Target, the CRISPR-associated protein Cas2 from Neisseria: MNNLLITYDLHFSGQDYQALIEKIQSLGQAKSILKSVWVLKTSLSADVVRKSLQTVMDKNDFIFVCRFDEWSAFMLEESNQFISGA

Starting antibody Fv: VH: QVQLQQPGAELVKPGASVKLSCKASGYTFTSYYMHWVKQRPGRGLEWIGRIDPEKGYTKYNEKFKSKATLTVDKPSSTAYMQLSSLTSEDSAVYYCARIDWKASHAFDYWGQGTTVTVSS VL: QAVVTQESALTTSPGETVTLTCRSSTGAEGMIPDANWVQEKPDHLFTGLIGGMNNRVPGVPARFSGSLIGNKAALTITGAQTEDEAIYFCALIYYNQWVFGGGTKLTVL

The predicted pose of the binder on its target:
Amino acid sequence: MNNLLITYDLHFSGQDYQALIEKIQSLGQAKSILKSVWVLKTSLSADVVRKSLQTVMDKNDFIFVCRFDEWSAFMLEESNQFISGA
Amino acid sequence: QVQLQQPGAELVKPGASVKLSCKASGYTFTSYYMHWVKQRPGRGLEWIGRIDPEKGYTKYNEKFKSKATLTVDKPSSTAYMQLSSLTSEDSAVYYCARIDWKASHAFDYWGQGTTVTVSS
Amino acid sequence: QAVVTQESALTTSPGETVTLTCRSSTGAEGMIPDANWVQEKPDHLFTGLIGGMNNRVPGVPARFSGSLIGNKAALTITGAQTEDEAIYFCALIYYNQWVFGGGTKLTVL
Repeated sequence: MNNLLITYDLHFSGQDYQALIEKIQSLGQAKSILKSVWVLKTSLSADVVRKSLQTVMDKNDFIFVCRFDEWSAFMLEESNQFISGA
Repeated sequence: QVQLQQPGAELVKPGASVKLSCKASGYTFTSYYMHWVKQRPGRGLEWIGRIDPEKGYTKYNEKFKSKATLTVDKPSSTAYMQLSSLTSEDSAVYYCARIDWKASHAFDYWGQGTTVTVSS
Repeated sequence: QAVVTQESALTTSPGETVTLTCRSSTGAEGMIPDANWVQEKPDHLFTGLIGGMNNRVPGVPARFSGSLIGNKAALTITGAQTEDEAIYFCALIYYNQWVFGGGTKLTVL
């Protein structure tokens, strides 16, 4: 299982992105940790996740996905518990 | 039970416009996007676009961007699609359908379709 | 743009397993696609079967399942029944654009 950080910048702000949120959650155990930032626990690679999420994003939307094994957070108790759990 | 009700037929003249309706019942209208799909014999199905009935935001297939205009009326739980500048290529059956992104991610319910015939 | 290709027709018999396929010209390699399967019965009766590749719509019989086989989305009917005779459409989504296949006419004899 990998901890992946997913962050995106949607060109047309104010649109509902329900499909993107539900797609993130379908790829594994996921938690929103900040606006437009998620942690996803999955066996999938960052490249597979990025390409999969782009199916429900517009062509001019930006996305970054990385694997991480060290983090530090302030005022995010539920997120710290999620990341550190199995 | 979920239902999407559409009129059965519309006969219209070339160059005119038509406004198709899709009345939703059996669910919270504003919680699901409404999608529109075109069917011509031998040509399969074409996705036209969708509308967020809560906020009115639309997304269109680029092919239909100058042809179709999607709107809603929240009090009546009714979605509308206006087709403009009709030609014989617009003769088709038009469906409304919803996607359940919260569970199945499927086009789970469809209207029975409105047959639009463009003739003089 | 992407073209979604399906078999034009398939024939099966009651009790047999049949698999319908759905392929885009861009392929599904290196991604987990959202694939949709929809059944059309006579008089334009459309019902959703599968979304998100393998999520069955509530009330759809368990004999219907979705999968990814190589670079194709697949709908498998395990133990086909005569009422399964219909046209089956798949739809794939790319950059928030749905593209439907041409449909597969399934005959159950």

The site comprised two target stretches, G14 to K23 and V48 to K59, each part helix and part loop. The heavy chain mainly faced the first and the light chain the second. Binder residues carry the prefix H: or L:, target residues carry none, and numbering is sequential along each chain. All structures and binding outcomes were predicted, with no experimental backing. Each mutant was compared with the template, the best design up to that point.

The H:Y57->P and L:G30->Q changes were predicted to hurt binding. The tyrosine had packed against G14 and Q15, whereas proline made no stable contact, and glutamine only grazed the target. A new H:R50 salt bridge to D16 apparently did not compensate. The starting design remained the template.

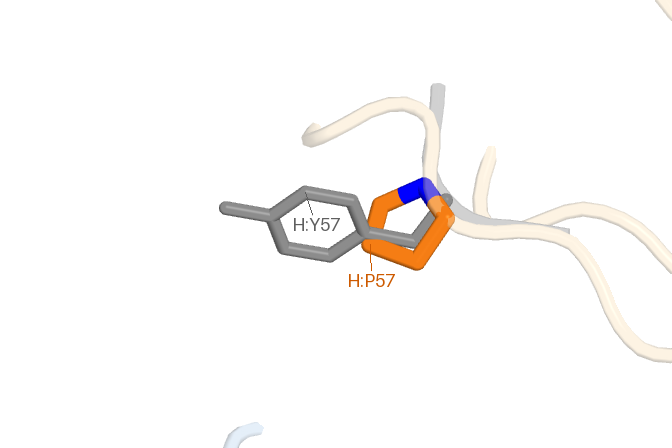
H:Y57->P, with the old binder overlaid on the new pose and no target residue near enough to draw; close-ups show old side chains gray, new ones orange and target residues blue. Each close-up shows one of several predicted models, with close polar atoms joined by dashes; the text goes by what most predictions agree on, which may be fewer bonds.

The mutant with H:S31->K and L:I32->R was probably a far worse binder. It could not be placed reliably on the target. L:I32 had packed on L27 and hydrogen-bonded through its backbone to K23 and S52, so arginine may have brought unwelcome charge near K23.

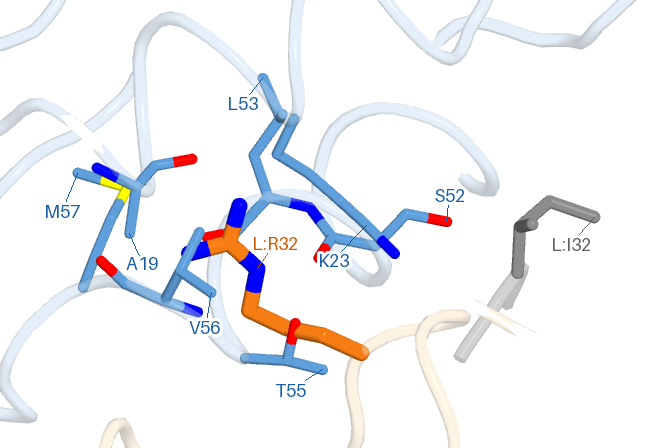
L:I32->R overlaid on the template pose, near K23, S52 and V56.

Placed in the template, H:K102->L and L:D34->F shifted predicted binding sharply downward. No dependable complex emerged. H:K102 had rested against Q18, and L:D34 had formed a salt bridge with K23 that phenylalanine could not supply.

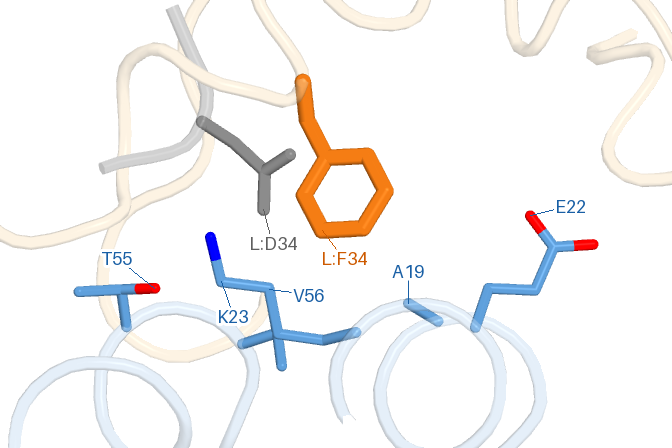
L:D34->F beside E22 and K23.

H:W101->L with L:I93->E was evaluated next, and the prediction was unfavorable. Tryptophan had covered Q18, A19 and V56, while the smaller leucine merely brushed Q18 and E22. Glutamate gave up the isoleucine's packing on V56. Both substitutions thus thinned the cover over a nonpolar patch.

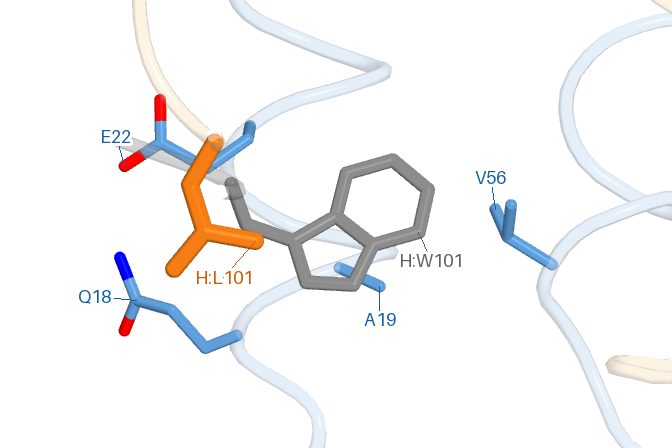
H:W101->L with Q18, A19, E22 and V56.

The pair H:K59->A and L:N96->V severely impaired modelled binding, leaving the pose uncertain. H:K59 had formed a salt bridge with D58, and L:N96 had hydrogen-bonded to D58 and the backbones of T55 and V56. Neither new side chain could offer D58 a polar partner.

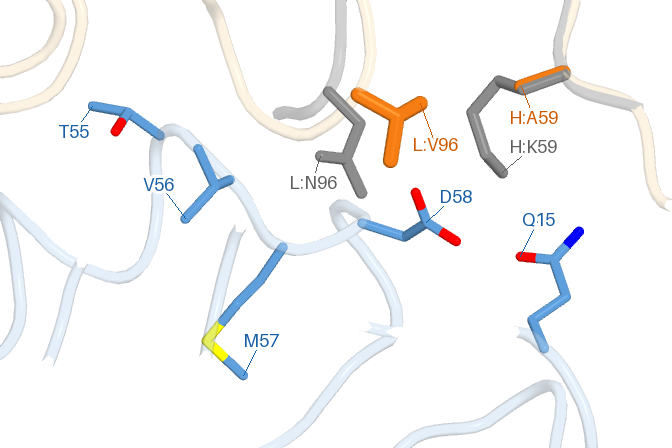
L:N96->V and H:K59->A overlaid on the template pose, near V56, M57 and D58.

When H:W101->Y and L:I93->V were introduced, expected affinity fell steeply. The binder found no convincing orientation. Although conservative, both substitutions shrank side chains that had packed on V56, suggesting that size mattered there.

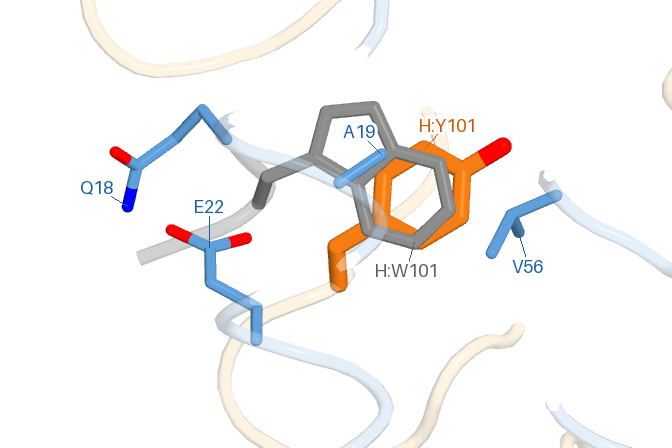
H:W101->Y with Q18, A19, E22 and V56.

The H:T58->V and L:Y95->E changes greatly weakened predicted binding, and no pose was trustworthy. H:T58 had only skimmed Q15, but L:Y95 had packed against K59 and shared a backbone hydrogen bond with T55. Glutamate removed the ring and may have been repelled by D58.

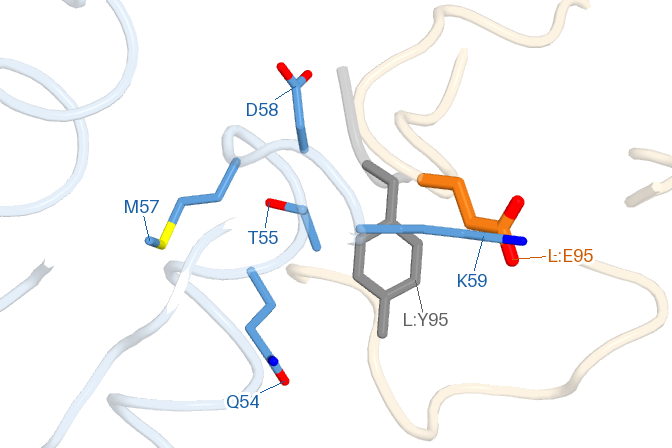
L:Y95->E overlaid on the template pose, near T55, D58 and K59.

The mutant with H:W101->Y and L:I32->S was likely a much poorer binder, again without a credible pose. Tyrosine offered less surface than tryptophan, and serine could not readily replace the isoleucine's packing on L27. This second loss with H:W101->Y cast suspicion on it without isolating it.

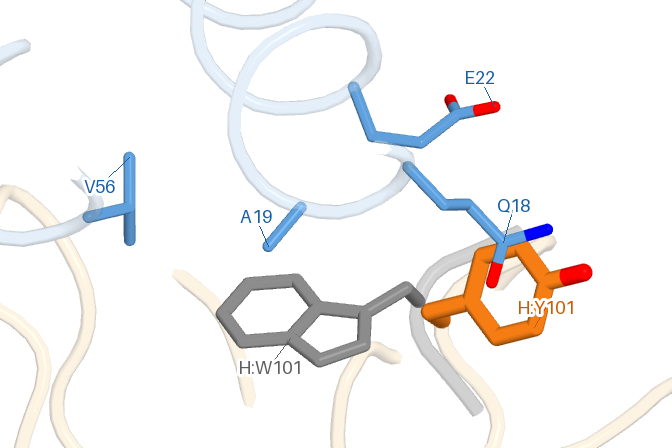
H:W101->Y overlaid on the template pose, near Q18, A19 and V56.

In the template, H:W101->K and L:M31->K moved modelled binding far in the unfavorable direction. The complex was left undefined. One lysine put charge by nonpolar A19 and V56, and the other replaced a methionine lying against K51 and T55, plausibly adding repulsion.

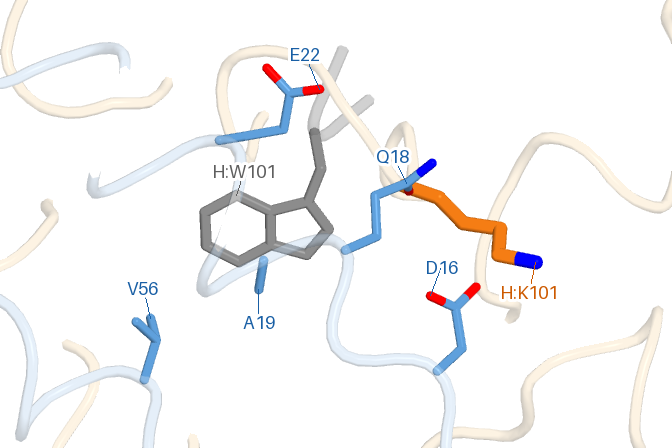
H:W101->K overlaid on the template pose, near A19, E22 and V56.

For H:Y33->I with L:Y94->N, the prediction was roughly neutral. H:Y33 had packed on D16 and hydrogen-bonded to its backbone, whereas isoleucine packed on Q15. New backbone hydrogen bonds from H:T30 and H:Y32 to Q15, and an H:R50 salt bridge to D16, may have offset the loss. Position L:94 stayed peripheral, and the template was unchanged.

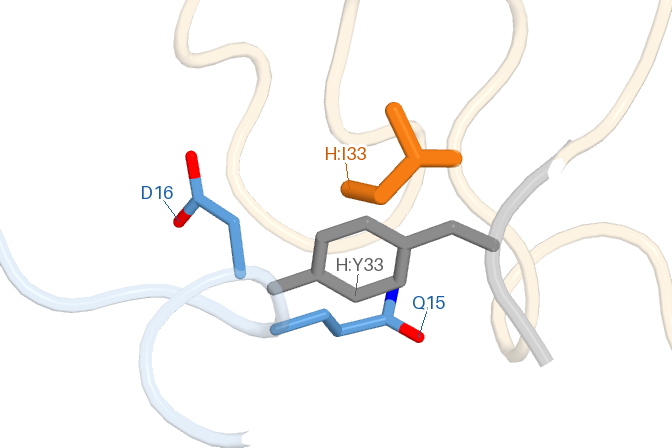
H:Y33->I beside Q15 and D16.

The pair H:Y57->F and L:G30->R strongly impaired predicted binding and yielded no reliable pose. Phenylalanine kept the ring that had packed on G14 and Q15, losing only a hydroxyl. Arginine added bulk and positive charge near K51, a possible but untested cause.

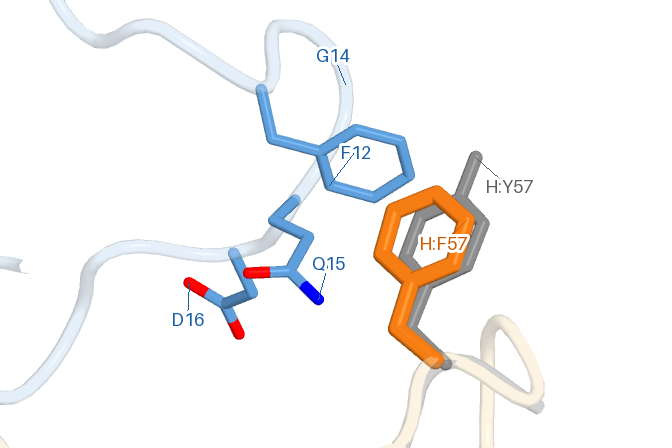
H:Y57->F overlaid on the template pose, near G14, Q15 and D16.

With L:I93->F and L:N96->F, computed affinity dropped sharply, and the binder's placement was unresolved. Both original residues had packed on V56. Two rings may have crowded that spot, and phenylalanine lacked the asparagine's hydrogen-bonding amide.

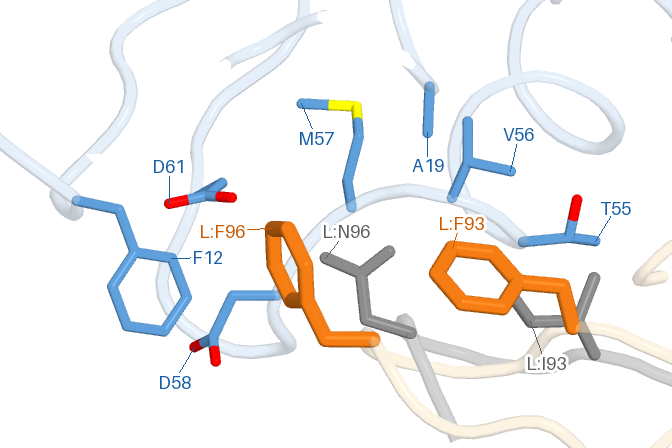
L:N96->F and L:I93->F near T55, V56, M57 and D58.

The H:Y33->I and H:D52->N changes were predicted to help binding. H:D52 had held a negative charge close to D16, whereas neutral asparagine hydrogen-bonded to D16 and packed against it. Isoleucine made only glancing contact and had already appeared in a neutral mutant, so relief of repulsion was the likelier explanation. This mutant became the template.

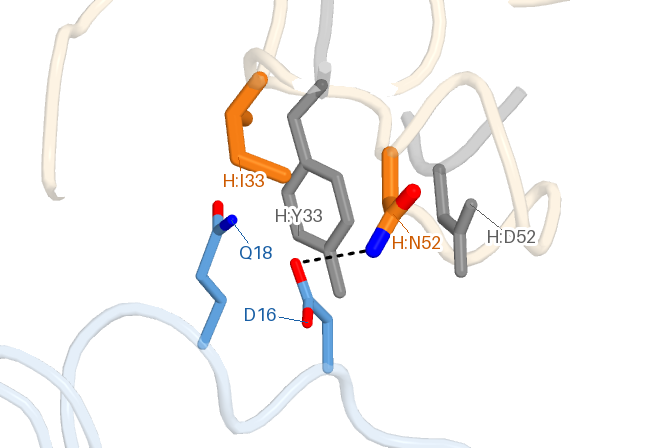
H:Y33->I and H:D52->N beside D16 and Q18.

The mutant with L:G30->L and L:N96->L was probably a far weaker binder. L:L96 kept the backbone bond to T55 and the packing on V56 and M57, but lost the hydrogen bonds to D58 and the V56 backbone. Shape alone thus seemed insufficient there. L:L30 made no lasting contact, and neighboring L:M31 lost its packing on Q54 and T55.

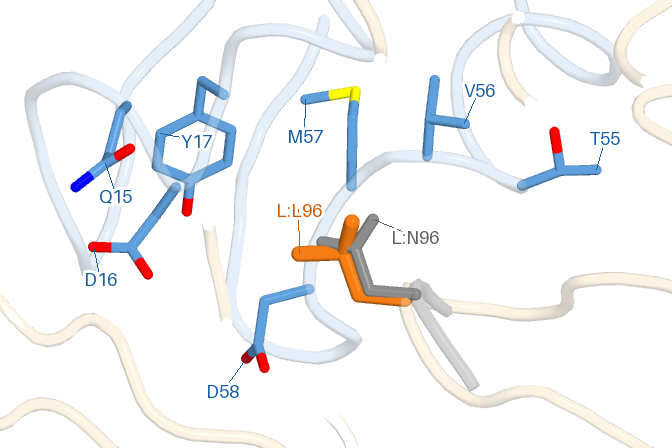
L:N96->L near T55, V56, M57 and D58.

Placed in the template, H:N52->S and H:Y57->D shifted predicted binding favorably. Serine preserved the hydrogen bond to D16. Aspartate lost the packing on G14 but stayed against Q15 and D16 and gained a hydrogen bond to the D16 backbone, which perhaps outweighed their like charges. H:I33 and H:K55 now packed on D16, and H:K59 hydrogen-bonded to Q15, suggesting that smaller side chains let the loop nestle closer. Both substitutions were carried forward.

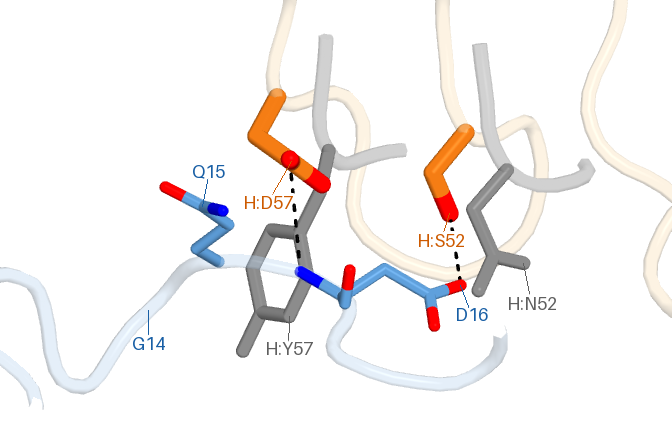
H:Y57->D and H:N52->S beside G14, Q15 and D16.

On evaluation of H:K59->H with H:H105->F, the prediction was strongly unfavorable. No well-defined complex formed. H:K59 had linked Q15 and D58, a task probably beyond the shorter, mostly neutral histidine. The other substitution altered a ring that had packed on K23.

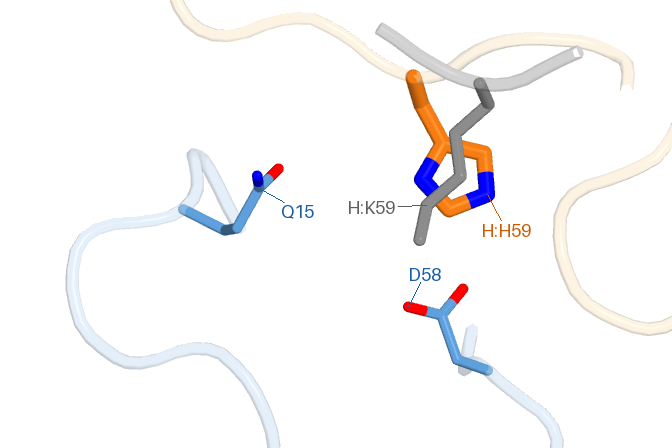
H:K59->H with Q15 and D58.

The pair L:D34->H and L:Y94->D severely impaired modelled binding, leaving no dependable pose. L:Y94 had scarcely reached T55. Histidine, like phenylalanine earlier, removed the negative charge that paired with K23, which may explain the loss.

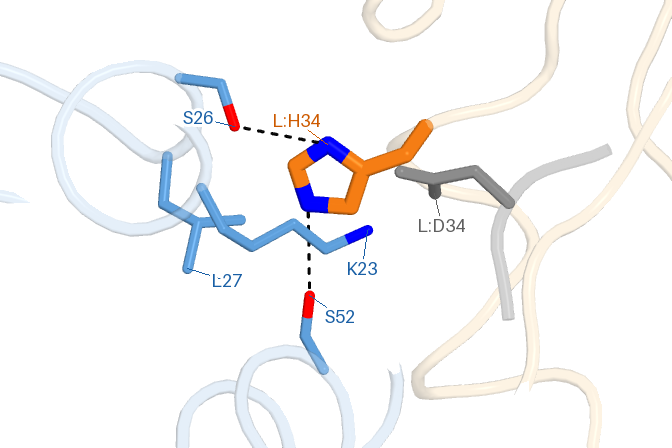
L:D34->H near K23, S26, L27 and S52.

The best design carried H:Y33->I, H:D52->S and H:Y57->D. It had a confidently modelled interface and was predicted to bind far better than the start. Its sequence was: VH: QVQLQQPGAELVKPGASVKLSCKASGYTFTSYIMHWVKQRPGRGLEWIGRISPEKGDTKYNEKFKSKATLTVDKPSSTAYMQLSSLTSEDSAVYYCARIDWKASHAFDYWGQGTTVTVSS VL: QAVVTQESALTTSPGETVTLTCRSSTGAEGMIPDANWVQEKPDHLFTGLIGGMNNRVPGVPARFSGSLIGNKAALTITGAQTEDEAIYFCALIYYNQWVFGGGTKLTVL

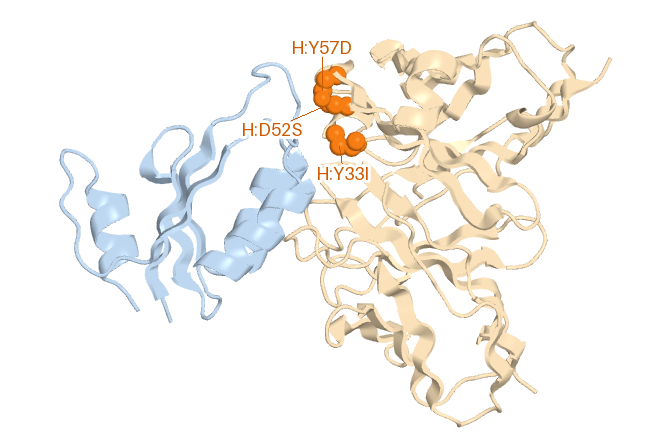
The final complex, with the target pale blue, the binder pale orange and side chains differing from the start as orange spheres.

Because substitutions came in pairs, individual preferences remained inferences. Around Q15 and D16, the predictions favored compact hydrogen-bonding side chains: neutral serine or asparagine at H:52, and aspartate at H:57, where it reached the D16 backbone. Isoleucine was accepted at H:33.

Elsewhere they favored the original residues. Tryptophan at H:101 covered Q18, A19, E22 and V56, with nonpolar support from L:M31, L:I32 and L:I93 along the helix from V48 to V56. L:Y95 and L:N96 anchored the T55 backbone, and the L:N96 amide also engaged D58 and the V56 backbone. Three salt bridges joined H:K59 to D58, H:K102 to E22 and L:D34 to K23.

The predictions argued against an acid at H:52, a smaller residue at H:101, nonpolar residues at L:96, positive charge or added bulk at L:30 to L:32, and removal of the charges that paired with the target.